Target, a gamma-glutamylcyclotransferase from Eubacteriales (possibly a single domain): MEEKYYFAYGSNMNLEQMKFRCPHAEVVGKAVLKDHQLTFRGSRTGHGVASVLPETGKEVHGLLWKITPLCERSLDFYEGYPHLYGKEEITVQTKTGEVANVEVYVMNEPYQSQPALPSTFYLEGILQGCRQNGLSEQEVRQAVKETKQEINNKEKSLKIRPKMQAGKTDPCR

Starting minibinder, 65 residues: MDEIIEIVLAHKSLDDQISALAYNLSYFGGDVEVYSKALGFTEEQAAEVAKRKEEFAKKYPDHPG

Predicted complex (target, then binder):
């Protein structure tokens, strides 16, 4: 069990950062994860970090890596596995065909349910990765916009819900 | 073995090892002198680690966790 495939959709698309996180990792090429959407979820710092969610009909464009066992241990360390991120096996599409048994990190609960916006610097790191690999920056920016809309909708729902539960302003509480 | 030390030692060139230590310490924290001594770095090499650590901290100031 020497080398395996790993699909990156966030900061690990950035070649400089990945070089120093994971010695000997090799870029295979661009890949597409079907029936998923890119999103940003809260970390312990409160800033949003990239994750993916199942979503029929949507795609996530990312980078396929070939990694060593040391790389996987290092990625587990960087991703806070198994607490912050879990691991799944998925199939991705490449220009030469499907690649199965590809590892992907996906945020665990409760973080997966906590939409949060990425910092400007974290986002720029991802966008640099996109530029370096011929991936769409607009897909990432759209995911930020959708996460912002999700946050706004959640805030409206909470304000409506507390107001509809009249006890929030009740002196007896 | 410390995970940072193992990651650094996997790099083949000294220059990459200096950058790898600097990057990992900018991310996880840790004492440049302690890690440099453990890796057998000279005082000059440790100073370069510290310099690059500050450069990486400016370039990548936010880390998810």
């Amino acid at each position: 069990m020497e080398e395996k495939y790993y699909f990156a959709y966030g900061s690990n698309m950035n070649l400089e950062q990945m070089k120093f996180r994971c010695p000997h990792a090799e870029v295979v090429g661009k890949a597409v994860l079907k029936d998923h959407q890119l999103t940003f979820r809260g970390s312990r710092t409160g800033h949003g970090v990239a994750s993916v969610l199942p979503e029929t009909g949507k795609e996530v464009h990312g980078l396929l890596w070939k990694i060593t066992p040391l790389c996987e241990r290092s990625l587990d360390f960087y991703e806070g596995y198994p607490h912050l991120y879990g691991k799944e096996e998925i199939t991705v599409q490449t220009k030469t065909g499907e690649v199965a048994n590809v590892e992907v990190y996906v945020m665990n609960e409760p973080y997966q349910s906590q939409p949060a916006l990425p910092s400007t610097f974290y986002l720029e790191g991802i966008l640099q990765g996109c530029r370096q690999n011929g991936l769409s920056e607009q897909e990432v920016r759209q995911a930020v916009k959708e996460t912002k809309q999700e946050i706004n909708n959640k805030e409206k729902s909470l304000k409506i819900r507390p107001k509809m539960q009249a006890g929030k302003t009740d002196p007896c509480r | 073995m410390d995970e940072i030390i193992e990651i650094v030692l996997a790099h083949k060139s000294l220059d990459d090892q200096i950058s790898a230590l600097a990057y990992n310490l900018s991310y996880f924290g840790g004492d440049v002198e302690v890690y440099s001594k453990a890796l057998g770095f000279t005082e000059e090499q440790a100073a370069e680690v510290a310099k690059r650590k500050e450069e990486f901290a400016k370039k990548y100031p936010d880390h998810p966790g």

The site was largely helical. Target residues F20, P23, L70, F77 and Y78 offered nonpolar surface, with the charged E16, K19, R21 and R73 among them. The binder met it with helices 1, 2 and 4 and a C-terminal loop. All structures and binding effects described here are predictions, and none was measured.

## Step 1: position 59

Changing K to E at position 59, in binder helix 4, was predicted to impair binding greatly. K59 had formed a salt bridge with target E16, whereas E59 only grazed target F121. Reversing the charge probably replaced attraction with repulsion. Binder N24 also lost its hydrogen bond to the target F20 backbone. The starting design remained the current lead.

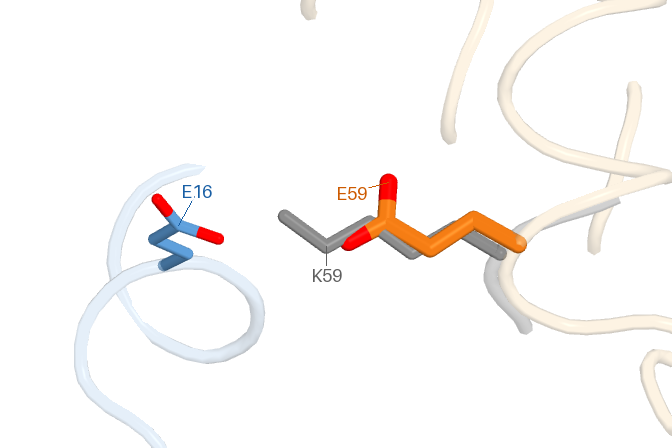
K to E at binder position 59 with target E16, showing the old side chain in gray, the new one in orange and the target residue in blue. In every panel, a dashed line is a polar contact in that particular model; the text follows the consensus of the predictions, so the two can differ.

## Step 2: position 6

With E to H at position 6, in helix 1, the design ranked worse. E6 had lain against target L70 and formed a salt bridge with R73. H6 touched both and hydrogen-bonded to R73, but a mostly neutral histidine is likely a poorer partner for arginine than a carboxylate is.

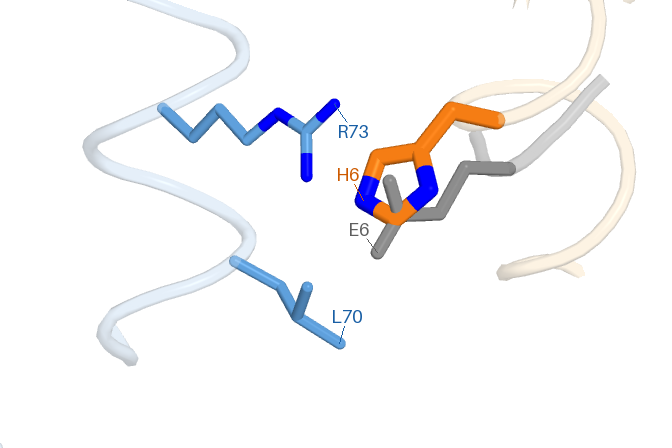
E to H at position 6, with target L70 and R73.

## Step 3: positions 24 and 64

N to L at position 24 and P to Q at position 64 together ranked far worse. In helix 2, N24 had hydrogen-bonded to target Y78 and the F20 backbone. Leucine, lacking polar side-chain atoms, merely rested against Y78. In the terminal loop, Q64 gave up proline's contact with target V49 and only brushed T45. Either edit could have contributed.

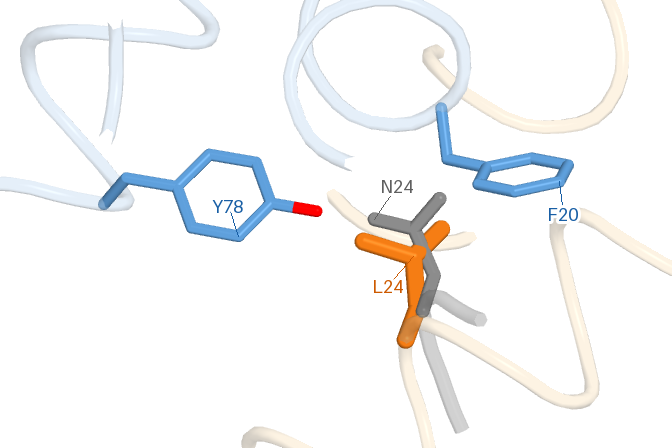
N to L at position 24, with target F20 and Y78.

## Step 4: position 59

K to Y at position 59 was predicted to impair binding severely. The ring settled against target F121, but the salt bridge to E16 was gone. Binder Y60 also lost its hydrogen bond to E16, and binder Y23 left target Q17. Aromatic packing apparently could not replace these polar links.

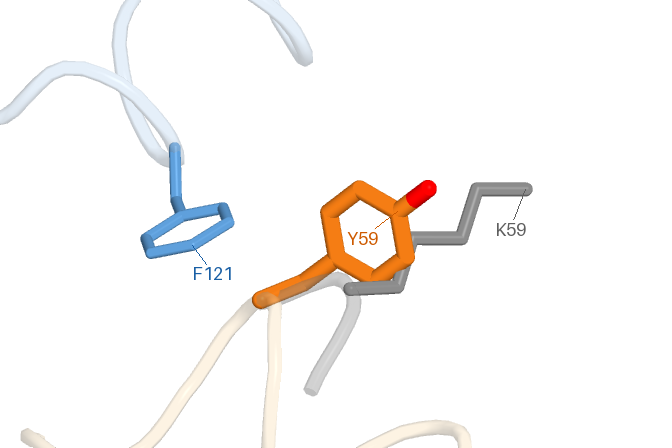
K to Y at position 59 with target F121, the old binder overlaid on the new pose.

## Step 5: position 28

The design ranked far worse with F to L at position 28. This helix 2 phenylalanine had spanned target F77 and Y78, while leucine reached only F77. The aromatic pair seemed to need a broad ring, with hydrophobicity alone falling short.

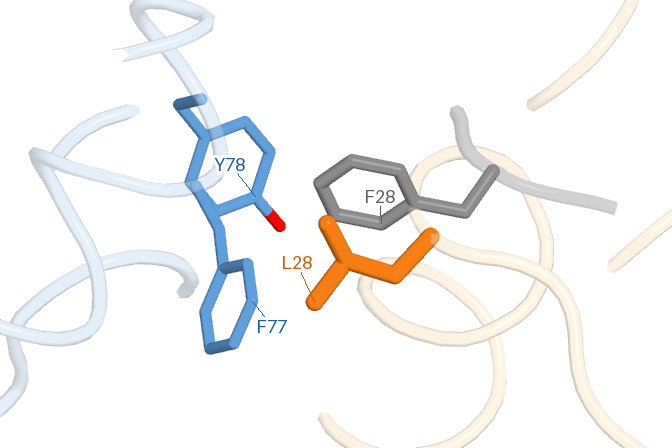
F to L at position 28, with target F77 and Y78.

## Step 6: positions 59 and 60

Combining K to R at position 59 with Y to D at position 60 gave a far worse ranking. Although still positive, R59 did not pair with target E16. D60 lost the tyrosine's hydrogen bond to E16 and its packing against Q17, and both new residues only skimmed target F121. An added acid near E16 may have been unfavorable, so arginine itself could not be judged.

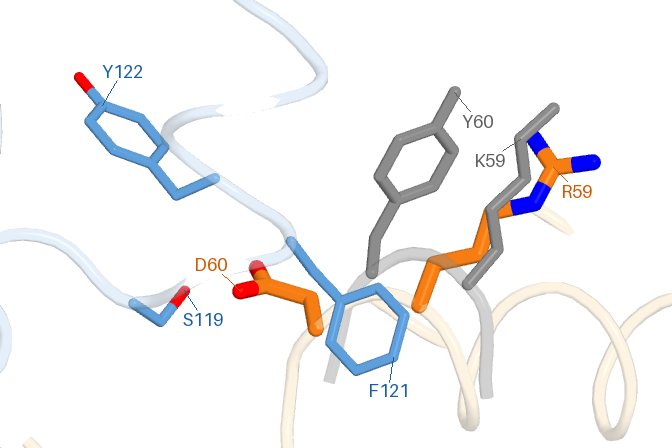
K to R at position 59 and Y to D at position 60 with target S119, F121 and Y122, the old binder overlaid on the new pose.

## Step 7: position 6

E to W at position 6 ranked worse than the current lead. The indole lay against target L70 and R73 but could not form glutamate's salt bridge. Binder E3 paired with R73 instead, which apparently did not compensate.

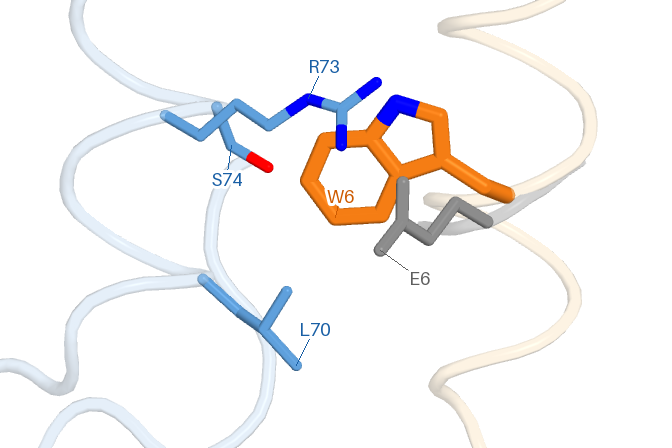
E to W at position 6, with target L70, R73 and S74.

## Step 8: positions 10 and 59

A to L at position 10, with K to D at position 59, was predicted to impair binding. In helix 1, L10 kept alanine's contact with target P23 and its backbone hydrogen bond to H24, and also reached L70. D59 made no lasting contact, and binder D16 lost its salt bridge to target K19. Losing lysine's pairing with E16 was a plausible cause, though the leucine's own effect was not isolated.

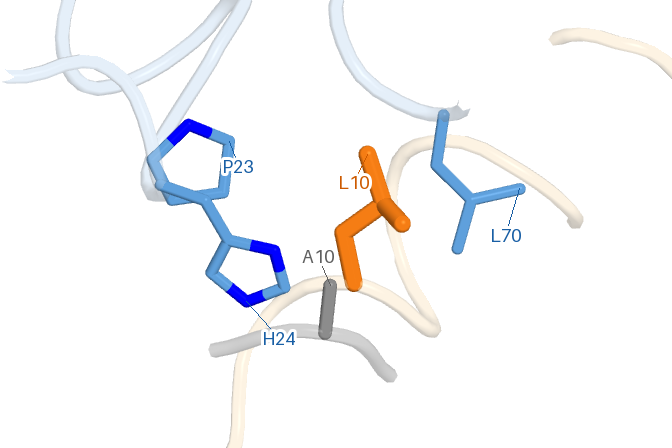
A to L at position 10, with target P23, H24 and L70.

## Step 9: position 20

A to S at position 20, in helix 2, ranked worse. Both residues made only marginal contact with target F20, so the contacts did not explain the result. Serine's greater polarity or lower helix propensity may have mattered.

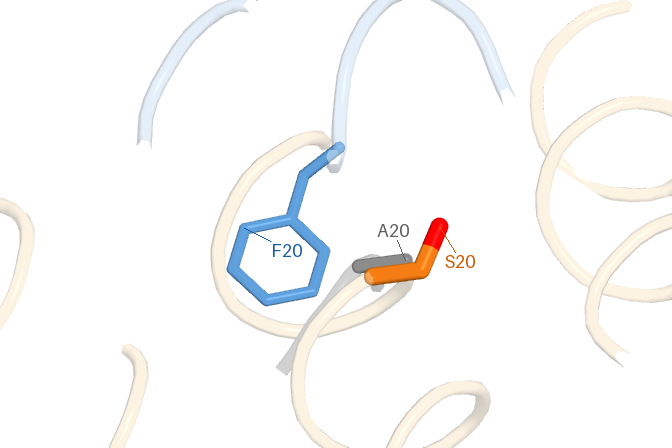
A to S at position 20, with target F20.

## Step 10: positions 16 and 28

The pair D to S at position 16 and F to A at position 28 ranked worse. In helix 2, S16 lost aspartate's salt bridge to target K19 and just grazed F20. A28 touched target F77 but not Y78, and binder Y23 also stopped packing against Y78. The contacts left unclear why this cost less than leucine alone at position 28.

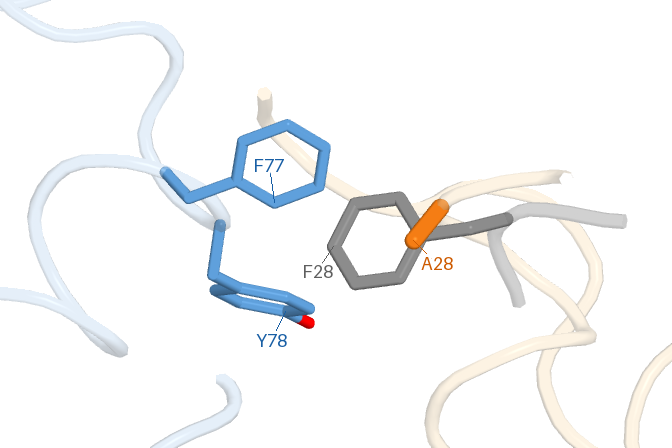
F to A at position 28, with target F77 and Y78.

## Step 11: positions 28 and 56

F to N at position 28 together with F to N at position 56 ranked far worse. F28 had covered target F77 and Y78, and F56, in helix 4, had leaned on target F20. The variant could not be placed reliably on the target, so its contacts were unknown. Small polar amides were presumably poor substitutes for rings facing aromatic surface.

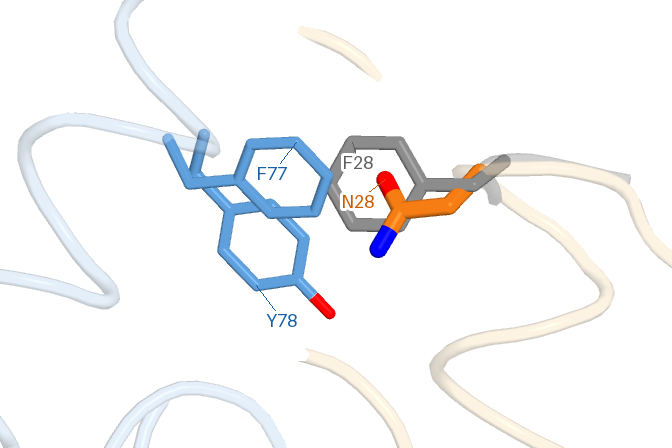
F to N at position 28 with target F77 and Y78, the variant overlaid on the earlier design's pose.

## Step 12: positions 64 and 65

P to Q at position 64 and G to H at position 65 were together predicted to improve binding. Where P64 had touched target V49, Q64 hydrogen-bonded to Q17, packed against Q17 and Y122, and bonded through its backbone to S11 and R21.

G65 had made no persistent contact. H65 nestled against target V49, E79, L84 and Y85 and hydrogen-bonded to E79 and the Y78 backbone, while its own backbone bonded to S11 and Y122. These contacts likely anchored the tail. Q64 had made none of them in step 3, so it may have depended on H65, but neither edit was tested alone. Both were carried forward in the current lead.

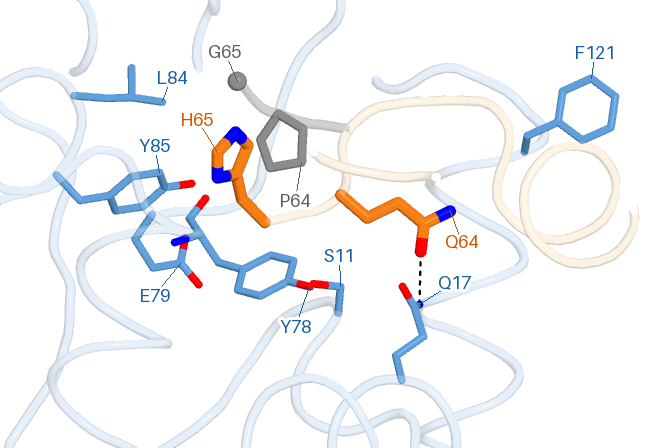
P to Q at position 64 and G to H at position 65 with target S11, Q17, Y78, E79, L84, Y85 and F121, the old binder overlaid on the new pose.

## Step 13: position 3

E to L at position 3, in helix 1, ranked better and was kept. In the current lead, E3 had touched target F77 and formed a salt bridge with R73. L3 packed against both. Leucine probably suited the phenyl ring and arginine's aliphatic stem, while binder E6 still supplied a partner for the charge.

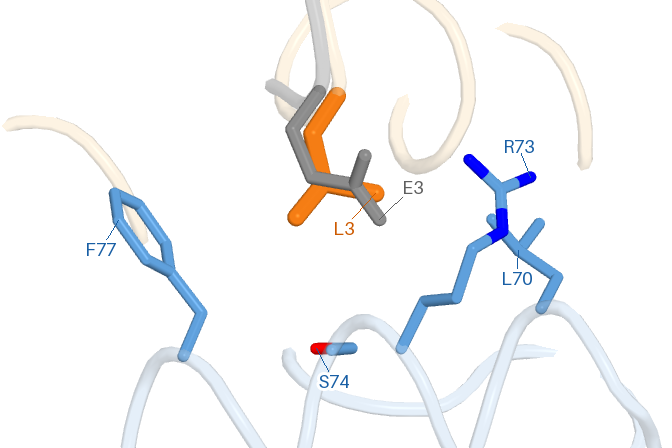
E to L at position 3, with target L70, R73, S74 and F77.

## Step 14: positions 7 and 26

I to Q at position 7 plus S to Q at position 26 was predicted to impair binding. In helix 1, Q7 kept isoleucine's contact with target P23 and gained a hydrogen bond to the F20 backbone, but lost S74. Binder H11 also came away from target F20. Position 26, in helix 2, had no stable target contact either way. Poorer packing around position 7 was the likelier, though unproven, cause.

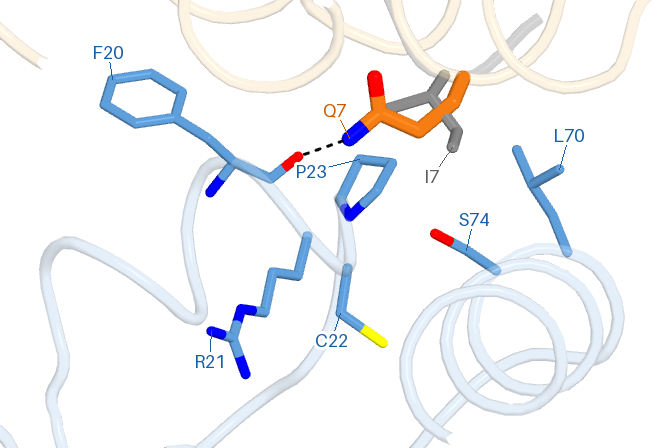
I to Q at position 7, with target F20, R21, C22, P23, L70 and S74.

## Step 15: position 6

E to H at position 6, now made in the current lead, ranked far worse. The salt bridge to target R73 vanished, H6 scarcely reached L70 or R73, and binder Q64 lost its hydrogen bond to target Q17. In step 2, binder E3 had taken over the salt bridge. L3 could not, which may explain the larger loss.

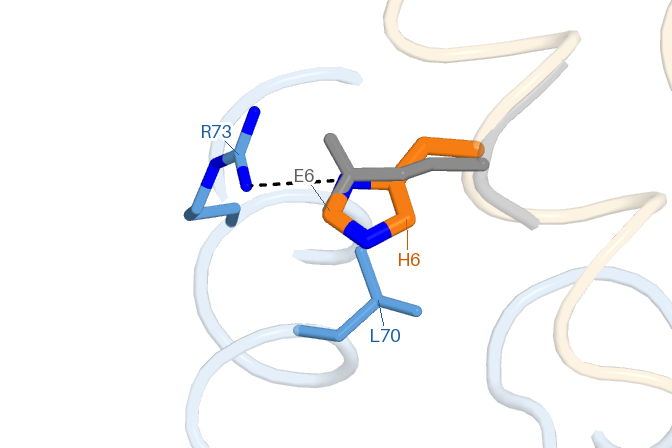
E to H at position 6, with target L70 and R73.

## Step 16: positions 28 and 65

With F to R at position 28 and H to V at position 65, the design ranked worse. R28 touched target F77 but not Y78. V65 stayed against target E79 and Y85 and kept its backbone bond to Y122, but lost V49 and the hydrogen bonds to S11, Y78 and E79. Both the missing phenyl ring and valine's nonpolar side chain could have contributed.

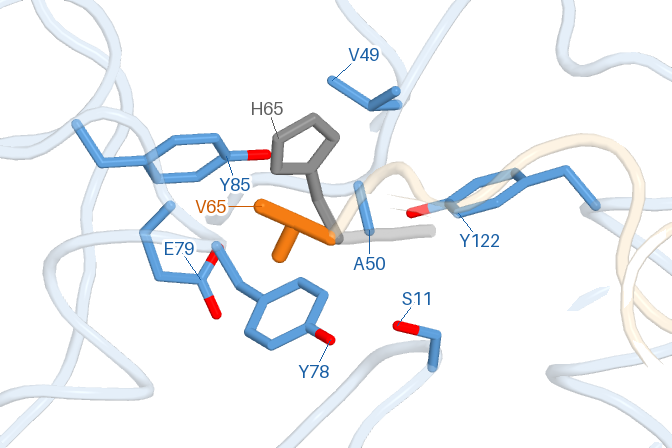
H to V at position 65, with target S11, V49, A50, Y78, E79, Y85 and Y122.

## Step 17: position 6

A large predicted impairment of binding followed E to Y at position 6. Tyrosine gave up the salt bridge to target R73 and hardly touched L70, and binder Q64 again lost its hydrogen bond to target Q17. As with histidine and tryptophan, a ring seemed unable to stand in for the negative charge.

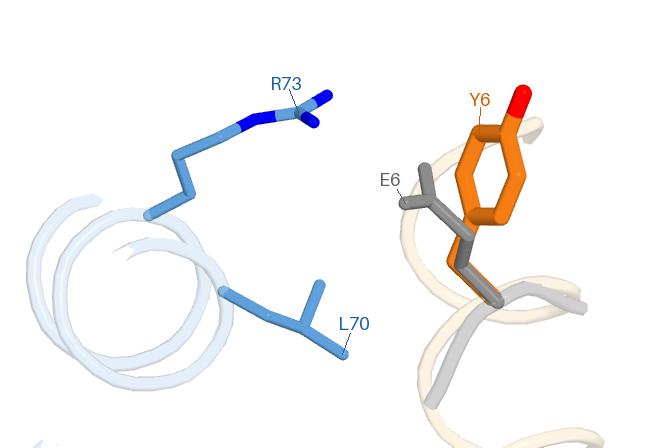
E to Y at position 6, with target L70 and R73.

## The resulting design

The best design came from step 13 and carried E to L at position 3, P to Q at position 64 and G to H at position 65. It ranked far better than the start, and its interface was predicted with confidence.

Its sequence: MDLIIEIVLAHKSLDDQISALAYNLSYFGGDVEVYSKALGFTEEQAAEVAKRKEEFAKKYPDHQH

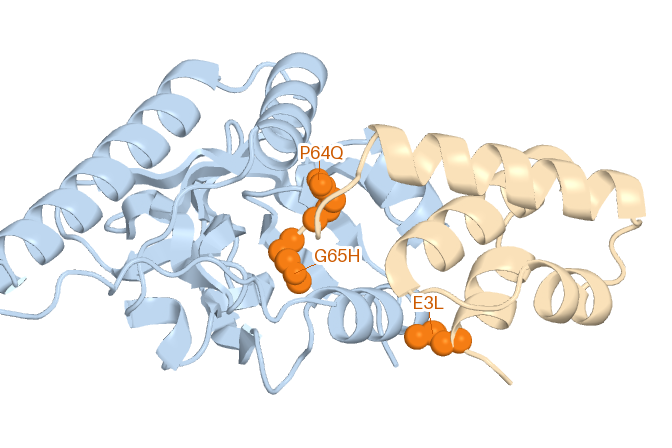
The whole final complex, with the target in pale blue, the binder in pale orange and the side chains that differ from the start as orange spheres.

## What this target wants

The predictions favored a hydrophobic center, with binder F28 spanning target F77 and Y78 and L3 against F77 and R73. Binder I7, Y23, Y27 and F56 added packing, though none was tested alone. Around this center they favored complementary charges, above all binder E6 for target R73 and binder K59 for target E16.

With evidence only from paired edits, they also favored D16 facing target K19, hydrogen-bonding side chains at N24 and Y60, and a Q64–H65 tail engaging target S11, Q17, E79 and Y122. They argued against rings at position 6, acidic or aromatic residues at 59, nonaromatic residues at 28 and serine at 20. Giving up a salt bridge for packing was favored only at position 3, where another binder acid still paired with the target's charge.